Engineer: A phenylalanine on a helix marks the site on our target, a Cro/CI family transcriptional regulator from Acinetobacter. The binder is a nanobody, numbered sequentially along its chain.

Target: MSSKFVTYFRGLDPDEKRALAEKCKTSVRYLTKQATLINTGKEASLFKPSICTAIEVFSSGEITRKELRPDDWSDIWLELVKS

Starting binder: DVQLVESGGGLVQPGGSLRLSCAASGFTSSISAVGWFRQAPGKEREFIGAILLLGNYPYYAVSEKGRFTISRDNSKNTLYLQMNSLRPEDTAVYYCAAMNYGGGGYSSKERYAYWGQGTLVTVSS

Predicted complex (target, then binder):
């Protein structure tokens, strides 16, 4: 799980965090807890595919779906395999 | 070189509409967003909204109440700000600006590296 997401998310202001959470159909609290778990090397859940896509779109590609799910992105997004 | 040129400003009566254009050229792959700002006399530059370029996702200022719409014409490399129901307090110089990747801060003028010269919108009877 990428530390780039942690840096990116923590750089968002509160309104941007809410907009990202709305795009992801989740809460700012959930995203914040995930960022903390990733940053401390603790057990972090993978973001489900729809959240990965939302993060990639909202970040204009700064954070990619591949880096959010490095072990199985090719099983989820076949269009990225042929790229 | 990244260049941004605004156009479409002018005099409009209250309640009227106006569409501003931002002609963009020289964008590199590092450009993540294009935003619209305005500056009324004696005020600081104020964020209106931005298009996040990967998905053409519009992100508007929290204070925006739906009178303004940001859109993009990819075939002409042009960005638009459609302004409806204009009021005298909308009188300002309107700027487009571009941001490199580097996290969020879409509403923060300090995050935008490239700026147009601005176009004046005057809302008056």

How do they meet?

Analyst: Every structure and binding verdict here is computed rather than measured. That phenylalanine, target F58, lies against binder L52 and Y57 in CDR2 and Y106 in CDR3. All three CDRs hydrogen-bond to S60 in a nearby target loop, and the CDR3 backbone also bonds to target E16 and E62. This design is our first baseline.

Engineer: Do the binder substitutions G55W, G103S and Y106V together improve or worsen binding?

Analyst: They worsen it, by prediction. In the baseline, G55 in CDR2 grazes target V57 and the G103 backbone bonds to target E62. Y106 rests against target E16 and F58, hydrogen-bonding to both and to Y8. Valine probably lacks that reach, but the variant has no reliable placement and the blame cannot be divided.

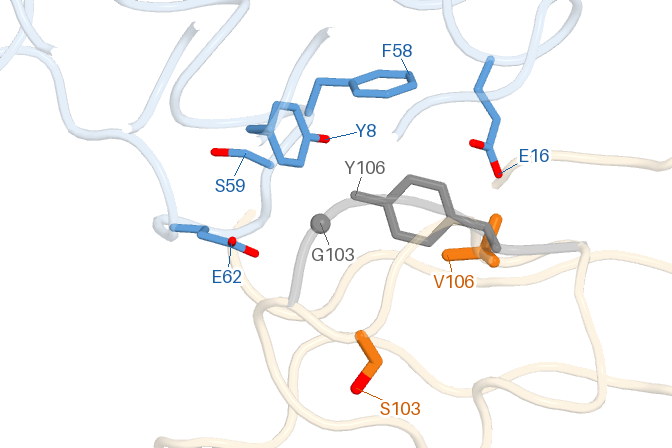
Y106V and G103S laid onto the earlier pose near target Y8, F58 and E62, with old side chains gray, new ones orange and target residues blue. Throughout, dashed lines are the polar contacts of just the one model drawn; the discussion ignores those that don't recur across predictions.

Engineer: What is the expected effect of G105R?

Analyst: It is expected to diminish binding. This CDR3 glycine bonds through its backbone to target E16. Arginine might seem a good partner for glutamate, yet no dependable pose emerges. The loop may need glycine's small size or flexibility.

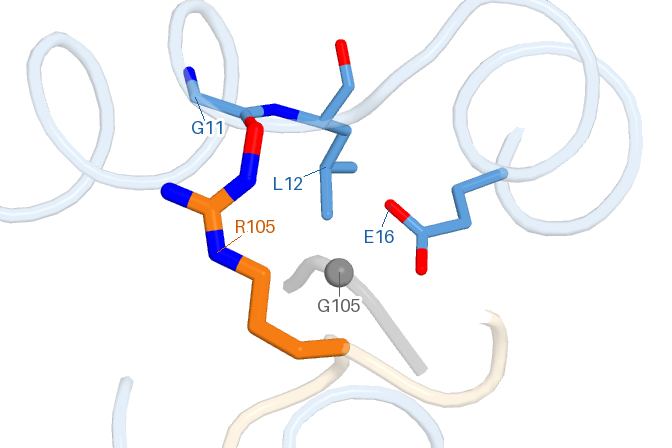
G105R beside target G11, L12 and E16.

Engineer: Would Y57M compromise the binder's hold?

Analyst: Unlikely; the predicted hold stays about the same. Methionine keeps tyrosine's packing against target K23 and F58 and adds V57, while binder Y106 loses its bond to target Y8. A ring seems optional here, but with no clear gain, tyrosine stays.

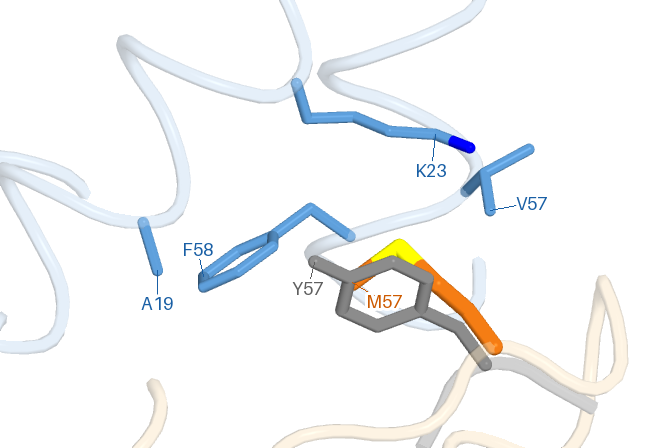
Y57M beside target K23, V57 and F58.

Engineer: Is a step with L53H, G55I and G102N bad news for binding?

Analyst: Yes, the prediction is bad news. The baseline backbone bonds to target S60 at L53 in CDR2 and to target E62 at G102 in CDR3, while G55 only brushes the target. The variant cannot be placed with confidence. Replacing two glycines may strain the loops, though the histidine could also matter.

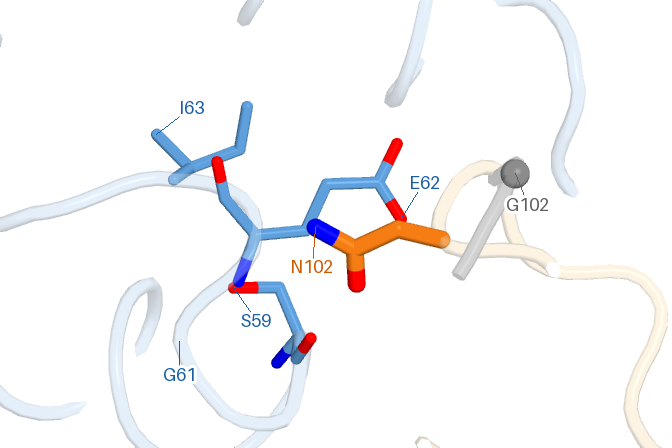
G102N laid onto the earlier pose near target S59, G61 and E62.

Engineer: Does L54D weaken binding?

Analyst: Yes, it is predicted to. L54 in CDR2 leans on target E56 and S60, and the aspartate variant's pose is uncertain. Trading a hydrophobic side chain for a negative charge beside a glutamate plausibly costs packing and adds repulsion.

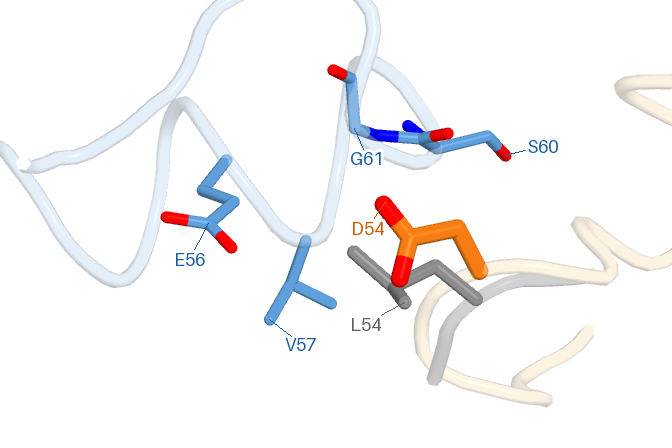
L54D laid onto the earlier pose near target E56 and S60.

Engineer: Do S32Y, G105N and S107N reduce how well the binder holds on?

Analyst: Yes, the modelled hold is reduced. The backbones of S32 in CDR1 and G105 originally bond to target S60 and E16 respectively, while S107 in CDR3 skims target D13 and E16. All three substitutions add bulk, so crowding is possible, but there is no trustworthy pose to show it.

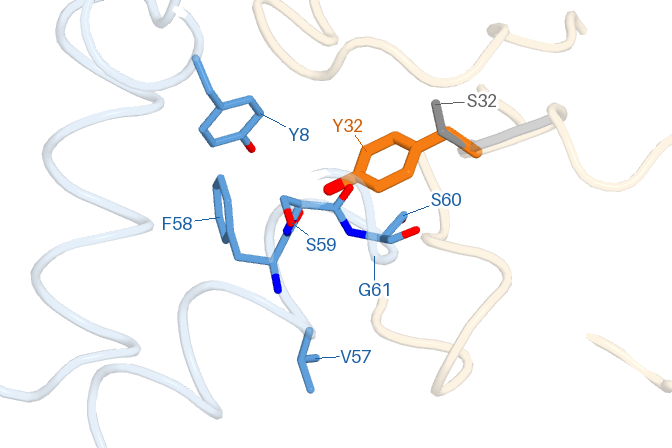
S32Y laid onto the earlier pose near target F58, S59 and S60.

Engineer: Does L54V improve or worsen binding?

Analyst: It improves predicted binding and becomes the baseline. Valine gives up leucine's contact with target E56, keeps S60, reaches G61 and gains a backbone hydrogen bond to S60. Binder Y57 now also meets target V57, and binder Y59 meets target F58. The shorter side chain may let CDR2 settle closer.

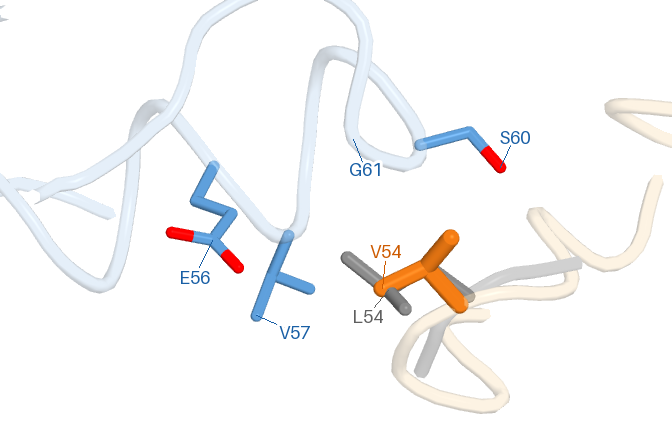
L54V beside target E56, S60 and G61.

Engineer: What should we expect from V54I, Y57F and Y101L?

Analyst: Diminished binding is expected. Binder position 54 loses its bond to target S60 and its contact with G61, and binder F57 lets go of target V57. In CDR3, L101 still touches target S60 but lacks tyrosine's bond to that backbone and its packing against target E62. Each position sheds something, so none can be singled out.

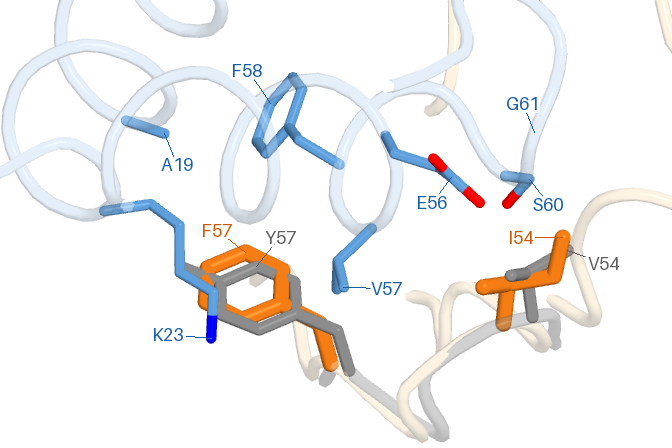
Y57F and V54I beside target K23, V57, F58 and S60.

Engineer: Would L53V, G104Y and Y106F compromise the hold?

Analyst: Yes, the predicted hold suffers badly, with no credible pose. In the baseline, L53 bonds to target S60, and G104 in CDR3 lies just within reach of target Y8, L12 and E16. A tyrosine may not fit there, and Y106F removes a hydrogen-bonding hydroxyl, but their effects are entangled.

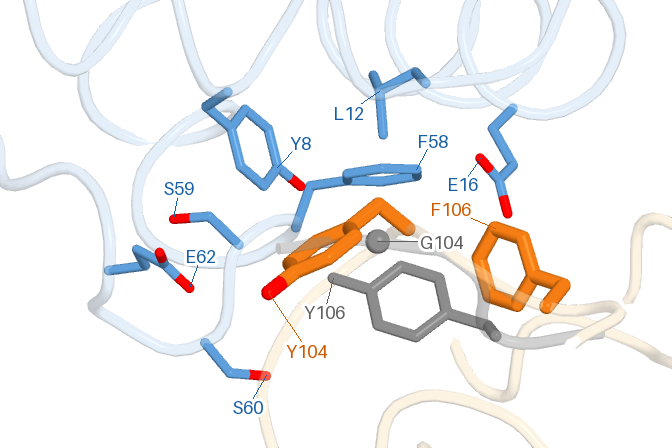
Y106F and G104Y beside target Y8, L12, E16 and F58.

Engineer: Is Y106F alone bad news?

Analyst: Yes, very bad news for computed binding, and the pose is unresolved. Only the hydroxyl is removed, which suggests that this baseline relies on the tyrosine's bonds to target Y8 and the target F58 backbone.

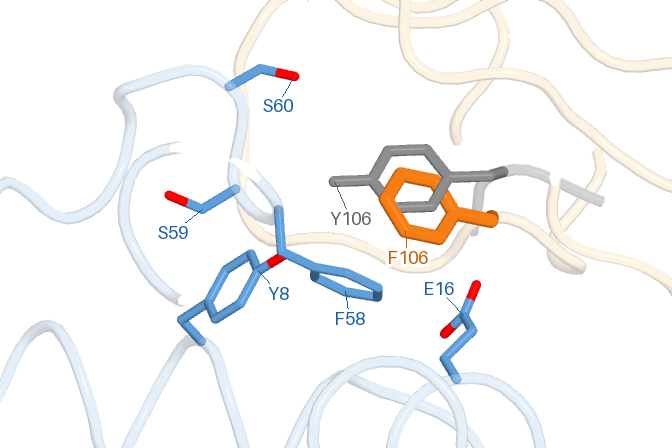
Y106F beside target Y8, E16 and F58.

Engineer: Do L52N, V54D and Y101R weaken binding?

Analyst: Yes, predicted binding falls sharply. Side chains that pack against target F58, S60, G61 and E62 give way to polar or charged ones, and no convincing pose remains. Lost hydrophobic packing is a reasonable guess, consistent with the earlier aspartate at binder position 54.

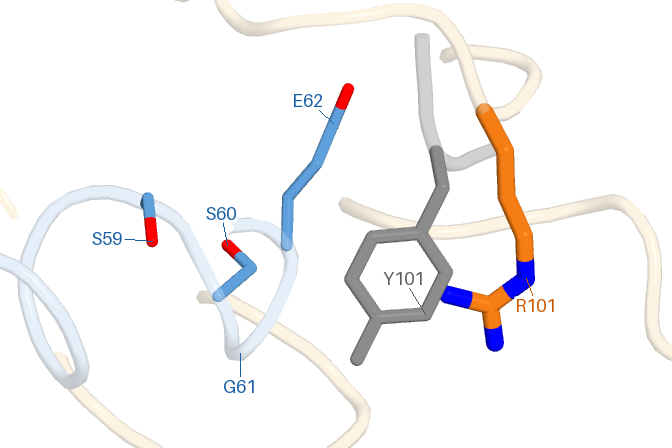
Y101R beside target S60, G61 and E62.

Engineer: Do L52T, Y106F and S108A reduce the hold?

Analyst: No, the modelled hold becomes firmer, and all three join the baseline. Binder position 52 moves its packing from target F58 to S60. F106 retains its backbone bond to target E16 and its contact with F58, but loses tyrosine's other interactions. Binder S107 gains hydrogen bonds to target D13 and E16, while binder G105 releases E16 and binder Y59 leaves F58. Position 108 in CDR3 has no lasting contact either way.

Since Y106F alone fares so poorly, one or both companions apparently change what position 106 needs, perhaps by reseating the loops.

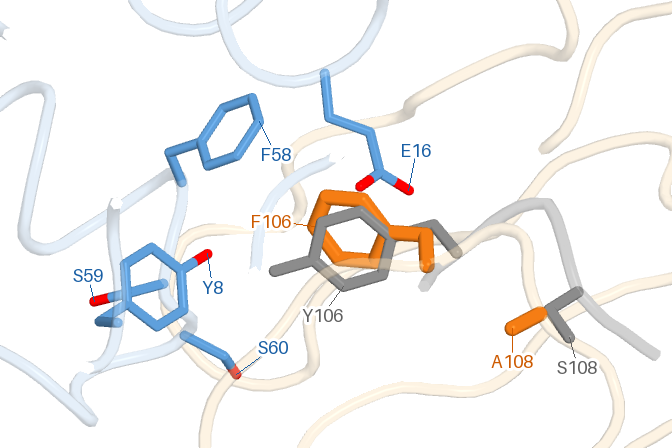
Y106F and S108A with target Y8, E16 and F58.

Engineer: Do T52V, Y59N and R111E improve or worsen binding?

Analyst: They greatly worsen it in the prediction, leaving the placement uncertain. T52V removes a hydroxyl near target S60, and Y59N removes the CDR2 ring lying on target E16 and A19. Either could matter. R111 in CDR3 has no stable target contact, though reversing its charge could act indirectly.

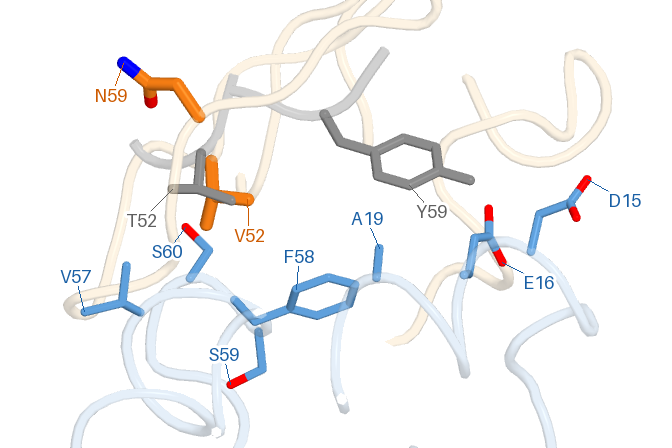
T52V and Y59N laid onto the earlier pose near target E16, A19 and S60.

Engineer: What is the expected effect of V54I, N56G and P58A?

Analyst: They are expected to enhance binding, and this becomes the baseline. Isoleucine keeps valine's packing and backbone bond with target S60, while CDR2 positions 56 and 58 make no persistent contact before or after. Binder G105 and F106 regain a bond and packing, respectively, with target E16, as binder S107 loses its bonds. These trades do not clearly explain the gain; altered CDR2 flexibility may contribute.

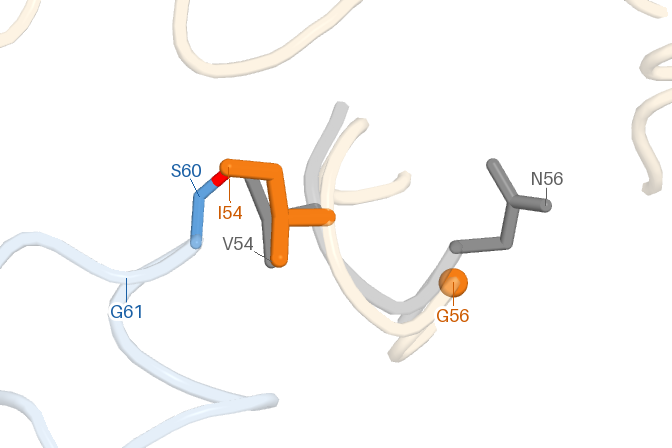
V54I and N56G with target S60 and G61.

Engineer: Would S32A, I54L and A113D compromise the hold?

Analyst: Yes, severely, according to the prediction. Binder positions 32 and 54 keep their contacts with target S60, and 113 in CDR3 has no steady contact either way. Elsewhere, binder Y57 leaves target V57, and target E16 swaps its G105 bond and F106 packing for bonds to binder S107. Those shifts hardly account for so large a drop.

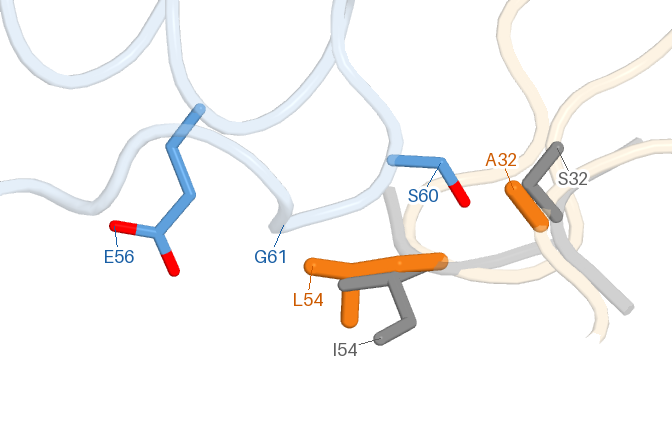
I54L and S32A beside target E56, S60 and G61.

Engineer: Is the step S32D, G55Y and G104A bad news?

Analyst: Yes, very bad news for predicted binding. Unlike glycine, Y55 bonds to target E56 and packs against E56, V57 and S60. Binder G103 gains a bond to target Y8, and A104 remains peripheral. However, binder positions 32, 53 and 54 lose their backbone bonds to target S60, and T52 loses a bond to the target V57 backbone. The new contacts seem a poor exchange for that network.

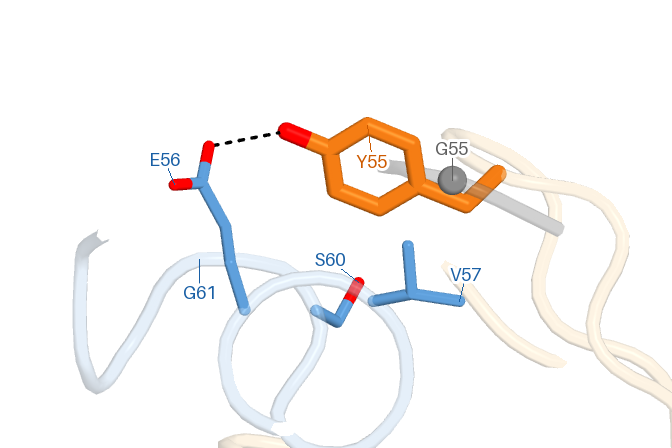
G55Y beside target E56, V57 and S60.

Engineer: Which design is best overall?

Analyst: The one carrying L52T, L54I, N56G, P58A, Y106F and S108A. It is predicted to bind far better than the start, with a confidently modelled interface.

Final binder: DVQLVESGGGLVQPGGSLRLSCAASGFTSSISAVGWFRQAPGKEREFIGAITLIGGYAYYAVSEKGRFTISRDNSKNTLYLQMNSLRPEDTAVYYCAAMNYGGGGFSAKERYAYWGQGTLVTVSS

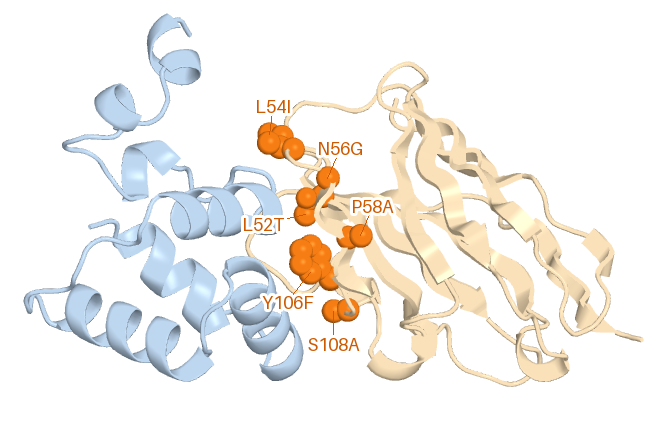
The final complex, with the target pale blue, the binder pale orange and side chains that differ from the start as orange spheres.

Engineer: What does this target want from a binder?

Analyst: The predictions favor close backbone hydrogen bonding: binder S32, L53 and I54 to target S60, binder G102 and G103 to target E62, and binder G105 and F106 to target E16.

Around those bonds they favor mostly hydrophobic side chains. Binder position 54 suits valine or, alongside N56G and P58A, isoleucine. Position 57 covers target K23 and F58 with tyrosine, though methionine does about as well in the starting design. Binder Y59 covers target E16 and A19, framework V62 meets target D15, and binder Y101 spans target S60 and E62. Position 106 suits an aromatic ring against target F58, with phenylalanine favored only in the company of A108 and T52, a small polar residue that bonds to the target V57 backbone.

They disfavor aspartate at binder position 54, arginine at 105 and Y106F alone. Enlarging the interface glycines also looks risky, although most of that evidence comes from combined substitutions, as does any added contact that comes at the cost of the bonds around target S60.